# Mutating a helical minibinder against an ArsR-type protein

The starting design is a three-helix minibinder of 71 residues that lays its third helix across a largely helical face of its target, an HTH arsR-type domain-containing protein.

Target sequence: MVTYRTDAAWVALADGTRRAIVERLAHGPSAVGELARDLPISRPAVSQHLKVLKSAGLVRDRAAGTRRVYQLDPAGLQALRTDLDRFWTQALVGYAQTIDEMNEGAP

Starting binder: HPPPDYMKILKEIKEDVYSTYSTPEERLAKIVEIVKDFKKNSTDNTPQAEAFVILLYMEKGDLVAEIIKQQ

Predicted starting complex, target first:
């Protein structure tokens, strides 16, 4: 039984820096040094964020000579997208109506 | 023809939404509309397209949290 509130991938993407890493990897694979320059944040910080993303199934890595290259994990993204589609479809009925009623209180 | 640059589109959406609307409620409503239109009009299942929708869902979550905090 899947519980949407315990999904490690949802927690991993609550952080804005990890979202930025995913955005960068959507343009193509990248090593830690490249990510650190592009974001910019320190290399140890990038490495820690990548560990969290990898543990959550959102990125994968491979060796390329002496470097580790990271890329988006298609299976993990698809799984998270499916969970989010289901979550927001159900939440949208109740929660979006509440927000619409707030916005339409003055027709 | 080349595939859409989803991350550029995402950046443009966020810049437009946050500069055009001043309340989180308005911003949420616009992003909901954008996601609905994308899902209706696109069959692209590439990792880039998946990341695009996921990141818009995260923006929706941030805005919902902001609205709740103001309650």
């Amino acid at each position: 039984m899947v519980t949407y509130r315990t999904d490690a991938a949802w927690v991993a993407l609550a952080d804005g820096t990890r979202r930025a890493i995913v955005e960068r990897l959507a343009h193509g694979p990248s090593a830690v040094g490249e990510l650190a320059r592009d974001l910019p944040i320190s290399r140890p910080a990038v490495s820690q964020h990548l560990k969290v993303l990898k543990s959550a199934g959102l990125v994968r890595d491979r060796a390329a000579g002496t470097r580790r290259v990271y890329q988006l994990d298609p299976a993990g993204l698809q799984a998270l997208r499916t969970d989010l589609d289901r979550f927001w479809t159900q939440a949208l009925v109740g929660y979006a109506q509440t927000i619409d009623e707030m916005n339409e209180g003055a027709p | 023809h080349p595939p859409p640059d989803y991350m550029k589109i995402l950046k443009e959406i966020k810049e437009d939404v946050y500069s055009t609307y001043s309340t989180p409620e308005e911003r949420l409503a616009k992003i909901v509309e954008i996601v609905k239109d994308f899902k209706k009009n696109s069959t692209d299942n590439t990792p880039q397209a998946e990341a695009f929708v996921i990141l818009l869902y995260m923006e929706k979550g941030d805005l919902v949290a902001e609205i709740i905090k103001q309650q």

In the middle of the interface, binder I54, Y57 and M58 cover a hydrophobic patch formed by target L13, L77, L80, L84 and W88. Salt bridges surround it, joining binder E50 to target R81, binder K39 to target D85 and binder D62 to target R19. To one side, M7 and L10 of binder helix 1 lean against target E23, and binder D5 hydrogen-bonds to target H27.

Every structure and outcome here is a computed prediction, untested by experiment. Mutations are always in the binder, and each mutant is compared with the parent sequence, meaning the best design up to that point.

## Around target R19 and E23

The first mutant combines V53->Q and L55->A in helix 3 and is predicted to bind much more weakly. Glutamine still rests on target R81, as valine does. Leucine 55, however, lies against target R19 and E23, while alanine only grazes E23. Losing that cover over the aliphatic stems of two charged side chains is a plausible cause, though the mutations are not tested separately.

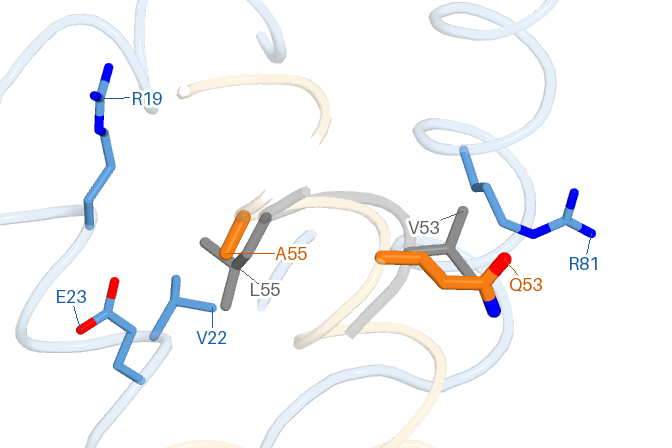
V53->Q and L55->A near target R19, V22, E23 and R81, with old side chains gray, new ones orange and target residues blue. Only one of the repeated predictions is pictured each time, with dashes for its possible hydrogen bonds; the discussion ignores those that don't recur across predictions.

Pairing L10->N in helix 1 with Q71->D at the C terminus also gives much weaker predicted binding. Asparagine hardly reaches target E23, where leucine sits snugly, and neither residue at position 71 holds a lasting contact. Binder K14 gains a salt bridge to target E23 and binder P47 meets target L72, but these additions evidently fail to compensate.

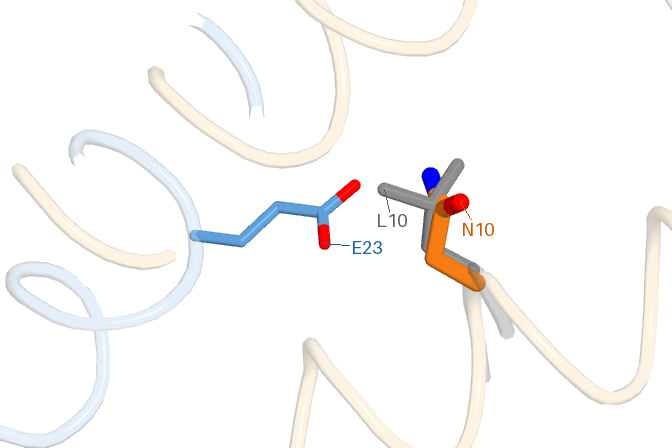
L10->N beside target E23.

With V53->E and D62->Y, both in helix 3, the design is predicted to bind much more weakly. Glutamate stays against target R81 without forming a salt bridge. Tyrosine lies on target R19 and hydrogen-bonds to it, but gives up the aspartate's charge pairing. Binder L10 and M58 also lose their hold on target E23 and R19, respectively, and binder K39 comes close to the similarly charged target R81. Either mutation could be responsible.

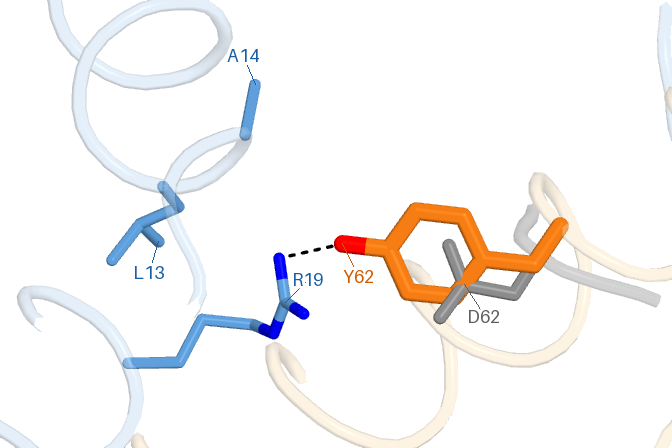
D62->Y with target L13, A14 and R19.

L55->H alone is predicted to make binding much weaker. Histidine keeps contact with target R19, hydrogen-bonds to its backbone and touches target V22 in place of E23. Meanwhile binder M58 comes off target L84. A flat, polar ring may fit this spot less well than leucine and disturb the hydrophobic center next door.

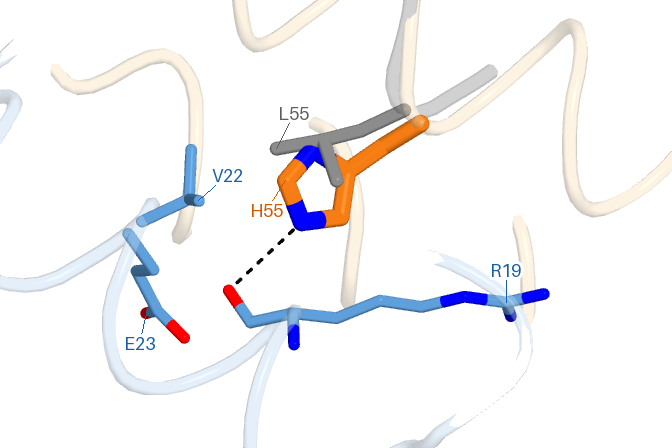
L55->H among target R19, V22 and E23.

L10->F leaves predicted binding about the same. Phenylalanine lies against target E23 just as leucine does, suggesting that the position accepts a larger hydrophobic side chain without profiting from it.

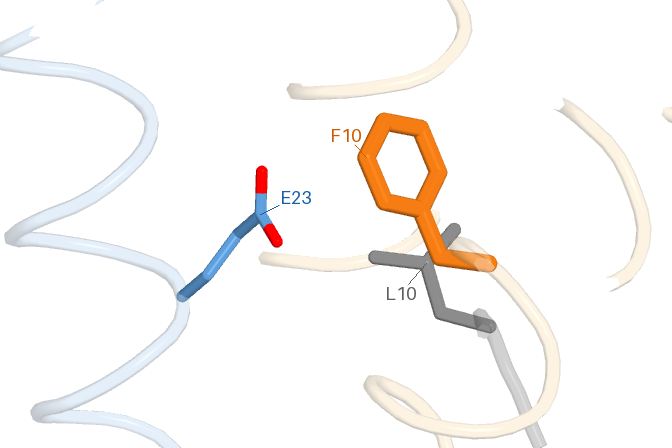
L10->F next to target E23.

## The two ends of helix 3

Near the C-terminal end of helix 3, I68->L makes no appreciable difference to predicted binding. Neither isomer stays in contact with the target, so the swap has little to act on. The starting design is still the parent sequence.

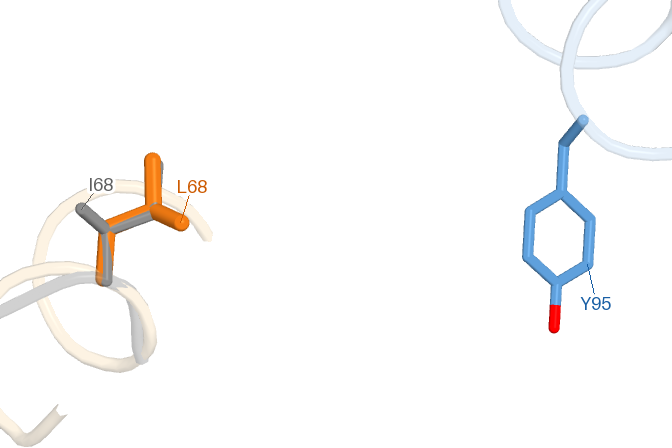
I68->L, with target Y95 drawn.

Toward the other end of the helix, the E50->D mutant is predicted to bind more tightly, and it becomes the parent sequence. Aspartate preserves both the packing and the salt bridge with target R81, and it adds contact with target L77. Being one methylene shorter, it may tuck in more closely and give up less flexibility when it pairs with the arginine.

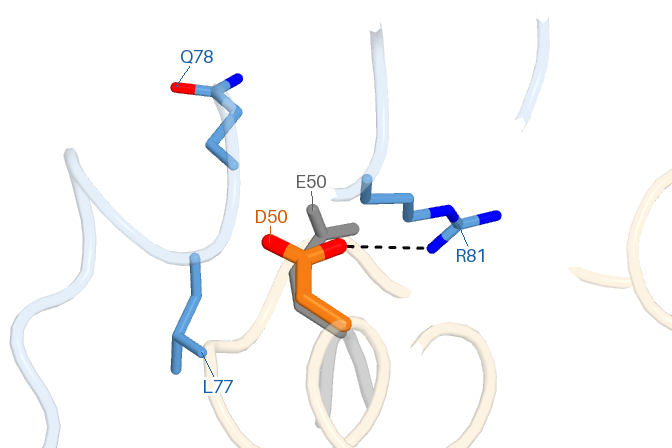
E50->D with target L77, Q78 and R81.

Combining L28->T in helix 2 with D50->Y yields a mutant predicted to bind much more weakly. Threonine loses the leucine's contact with target Y95. Tyrosine cannot form the salt bridge to target R81, and it sits on target W10 and F87 as the whole binder shifts. Binder D5, L10 and L55 lose their contacts with target H27, E23 and R19, respectively. A bulky ring replacing a compact acid could explain the shift, although its effect is not isolated.

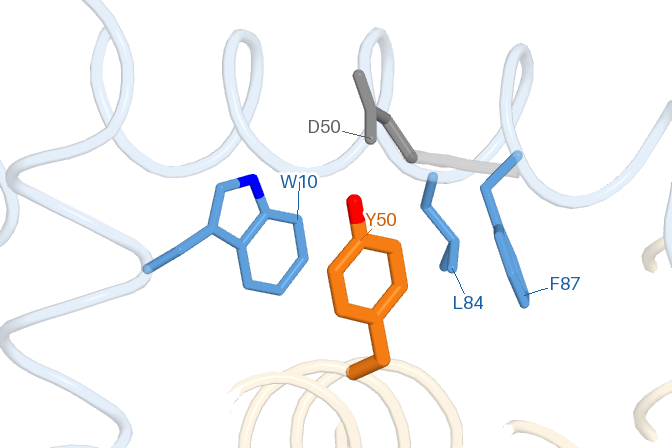
D50->Y near target W10, L84 and F87, with the old binder laid onto the new pose.

## The flanks, from target H27 to Y95

On its own, L28->W weakens predicted binding. Tryptophan rests on target L92 instead of Y95, while binder M58 leaves target L84 and binder V64 leaves target W88. Making room for the large indole may lift helix 3 from part of its hydrophobic footing.

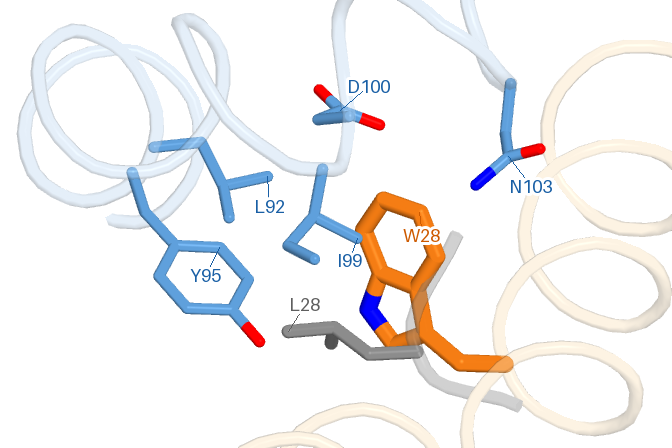
L28->W with target L92, Y95, I99, D100 and N103.

The mutant carrying A49->P and L55->R in helix 3 is predicted to bind much more weakly. In the parent sequence, binder A49 just brushes target R81 and binder L55 lies against target R19. The mutant cannot be placed reliably on the target, so its contacts offer no explanation. On general grounds, proline could distort the helix and arginine could repel target R19.

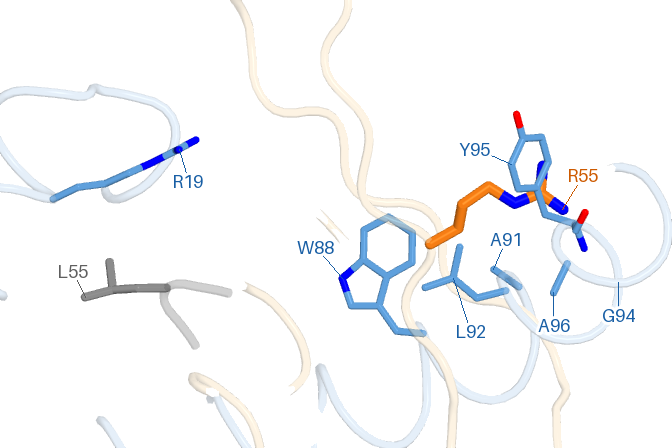
L55->R with the mutant laid onto the earlier design's pose, showing target residues including R19, W88, L92 and Y95.

In helix 1, M7->R leads to weaker predicted binding. Methionine spreads over target E23, A26 and H27. Arginine keeps only E23 of these and moves against target R24, bringing positive charges together. The hydrogen bond from binder D5 to target H27 disappears, as does the contact of binder M58 with target W10. An uncharged, flexible side chain seems better suited to this edge.

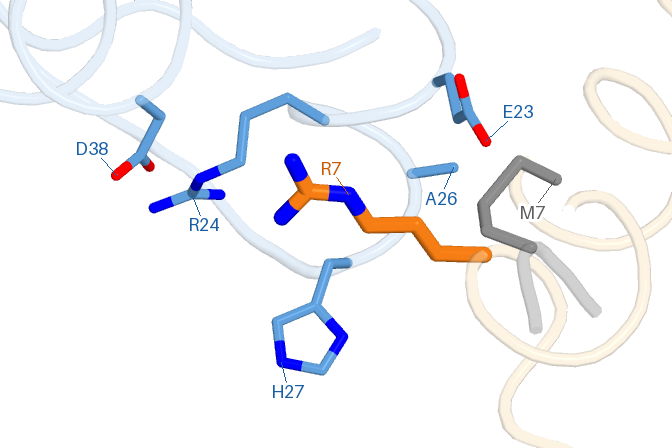
M7->R among target E23, R24, A26, H27 and D38.

The L28->V mutant is predicted to bind about as tightly as the parent sequence and is not carried forward. Valine no longer reaches target Y95, and binder V64 loses contact with target W88. Those contacts appear dispensable here, which suggests that the cost of tryptophan at position 28 comes from its bulk more than from leaving Y95.

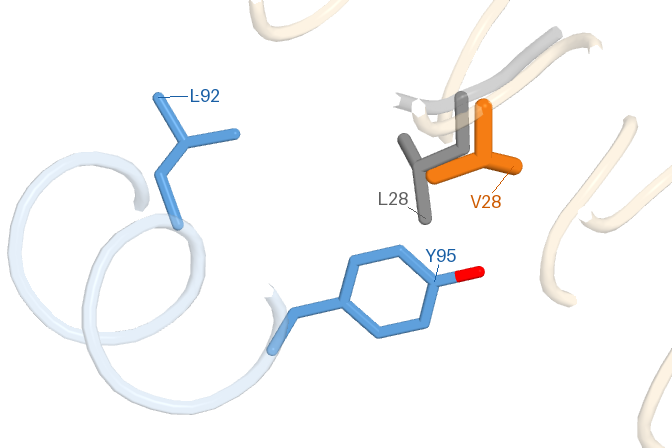
L28->V near target L92 and Y95.

Together, V32->A in helix 2 and K60->M in helix 3 are predicted to tighten binding, and both join D50 in the parent sequence. Alanine retains the valine's contact with target L92. Methionine keeps the lysine's contact with target W88 and also reaches L92. Replacing a charged tip with a nonpolar one makes sense on this hydrophobic surface, and the smaller alanine may leave room for it, but neither mutation can be credited alone.

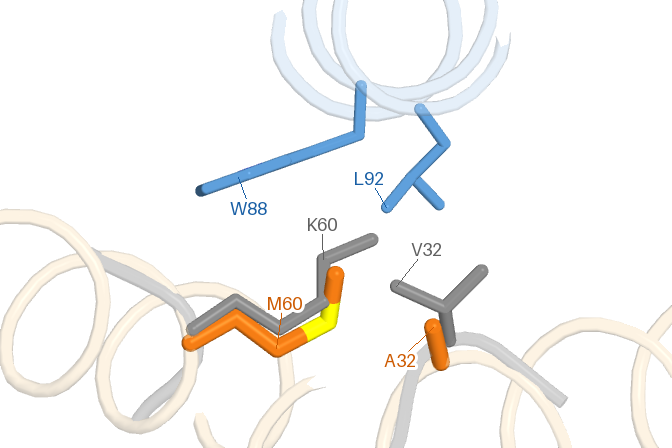
V32->A and K60->M with target W88 and L92.

## Target R19 and the rim of the site

Made by itself in the new parent sequence, L55->R is predicted to weaken binding. Arginine lies on target R19, as leucine does, and forms a salt bridge with target E23. It also puts a positive charge beside R19, whose salt bridge with binder D62 is lost. Binder L10 comes off target E23, while binder P47 picks up target L72. The new charge pair apparently does not repay the disruption, and the mutant shows that arginine is unfavorable here even without a proline at position 49.

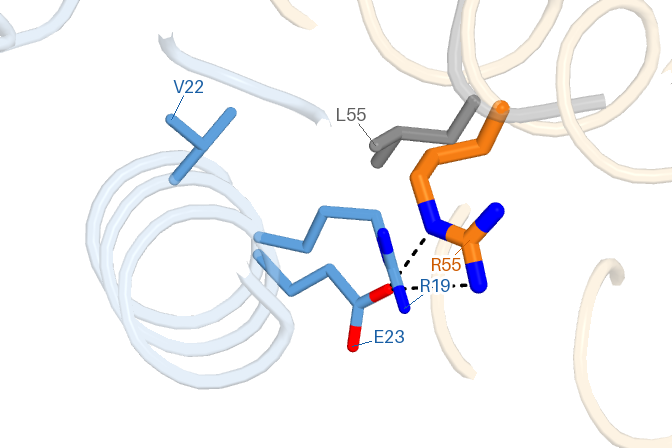
L55->R beside target R19, V22 and E23.

Predicted binding is essentially unchanged when L28->V is paired with P47->A at the start of helix 3. In this parent sequence, binder L28 has no persistent target contact, whereas valine touches target Y95, and binder E25 gains a backbone hydrogen bond to the same tyrosine. Alanine keeps the proline's contact with target P74 and adds target L72. These extra contacts on the rim seem to count for little, and neither mutation is kept.

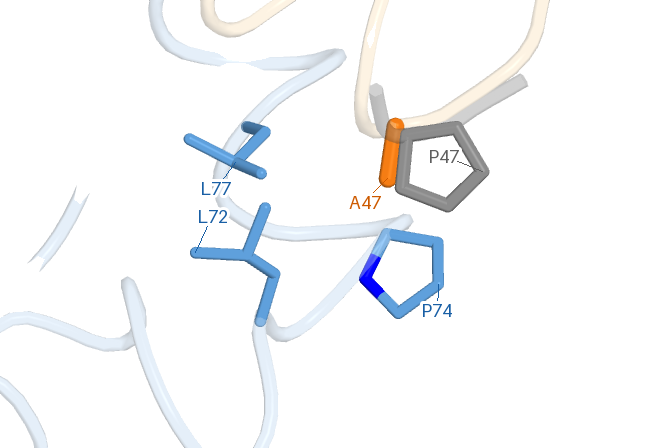
P47->A with target L72, P74 and L77.

A mutant with L10->N in helix 1 and Q48->Y in helix 3 is predicted to bind more weakly. Tyrosine sits on target A26, as glutamine does, but asparagine loses the leucine's hold on target E23. Binder K14 again forms a salt bridge with that glutamate. Both mutants containing N10 fare worse while F10 is tolerated, which points to a need for hydrophobic bulk, although asparagine is never tested alone.

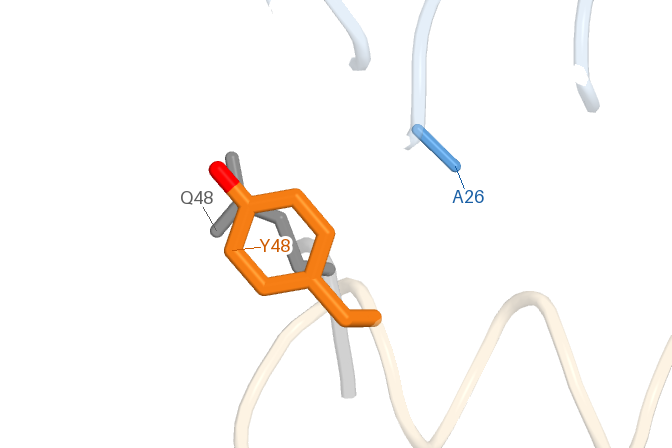
Q48->Y next to target A26.

A32->S in helix 2 has no clear effect on predicted binding, so alanine stays. Serine touches target L92 just as alanine does, and the added hydroxyl seems to be accommodated without benefit.

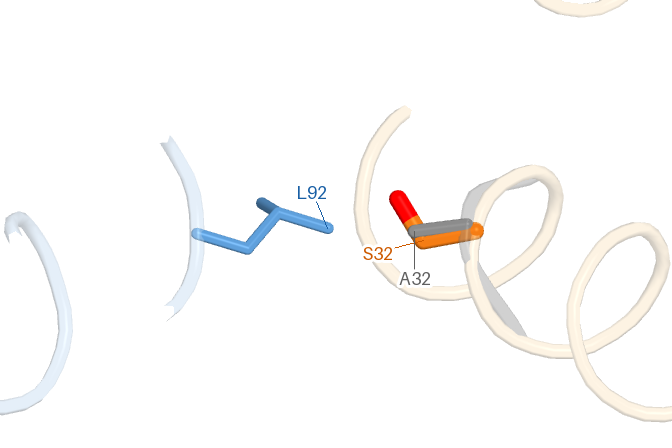
A32->S beside target L92.

## The interface as a whole

The best design carries V32->A, E50->D and K60->M, and it is predicted to bind much more tightly than the starting design, with a confidently modelled interface.

Final binder: HPPPDYMKILKEIKEDVYSTYSTPEERLAKIAEIVKDFKKNSTDNTPQADAFVILLYMEMGDLVAEIIKQQ

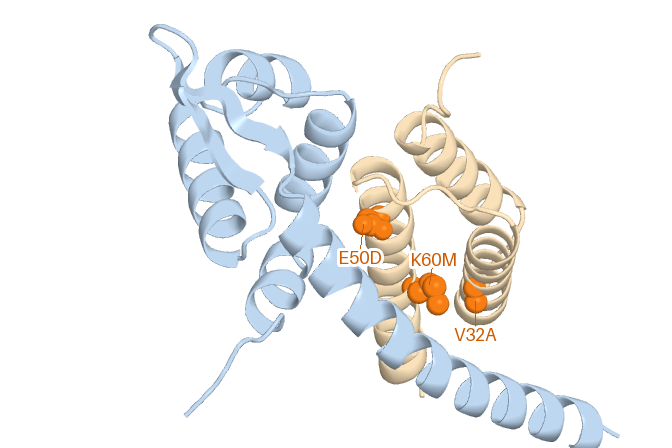
The whole final complex, with the target pale blue, the binder pale orange and the side chains that differ from the start as orange spheres.

The predictions favor a binder whose third helix covers the target's hydrophobic patch and pairs with the charges around it. Binder I54, Y57 and M58 form the center, though their importance is inferred from contacts because none is mutated. At position 50, a short acid facing target R81 is preferred to a longer one. Binder D62 and K39 supply the matching charges for target R19 and D85. Toward target W88 and L92, the favored combination is methionine at position 60 with a small residue at 32.

Charged target residues do not always call for polar partners. Around target R19 and E23, the predictions favor leucine at binder position 55, methionine at 7, and leucine or phenylalanine at 10. Valine remains the safest choice at 53, although its replacements are only tested alongside other mutations. Binder positions 28, 47 and 68 tolerate modest nonpolar swaps with no gain.

The changes to avoid are a positive charge beside target R19 or R24, histidine at binder position 55 and tryptophan at 28. Less certainly, the predictions also disfavor shrinking L55, making position 10 polar, or trading the acids at 50 and 62 for tyrosine. A new hydrogen bond or salt bridge is not expected to help when it displaces existing hydrophobic packing.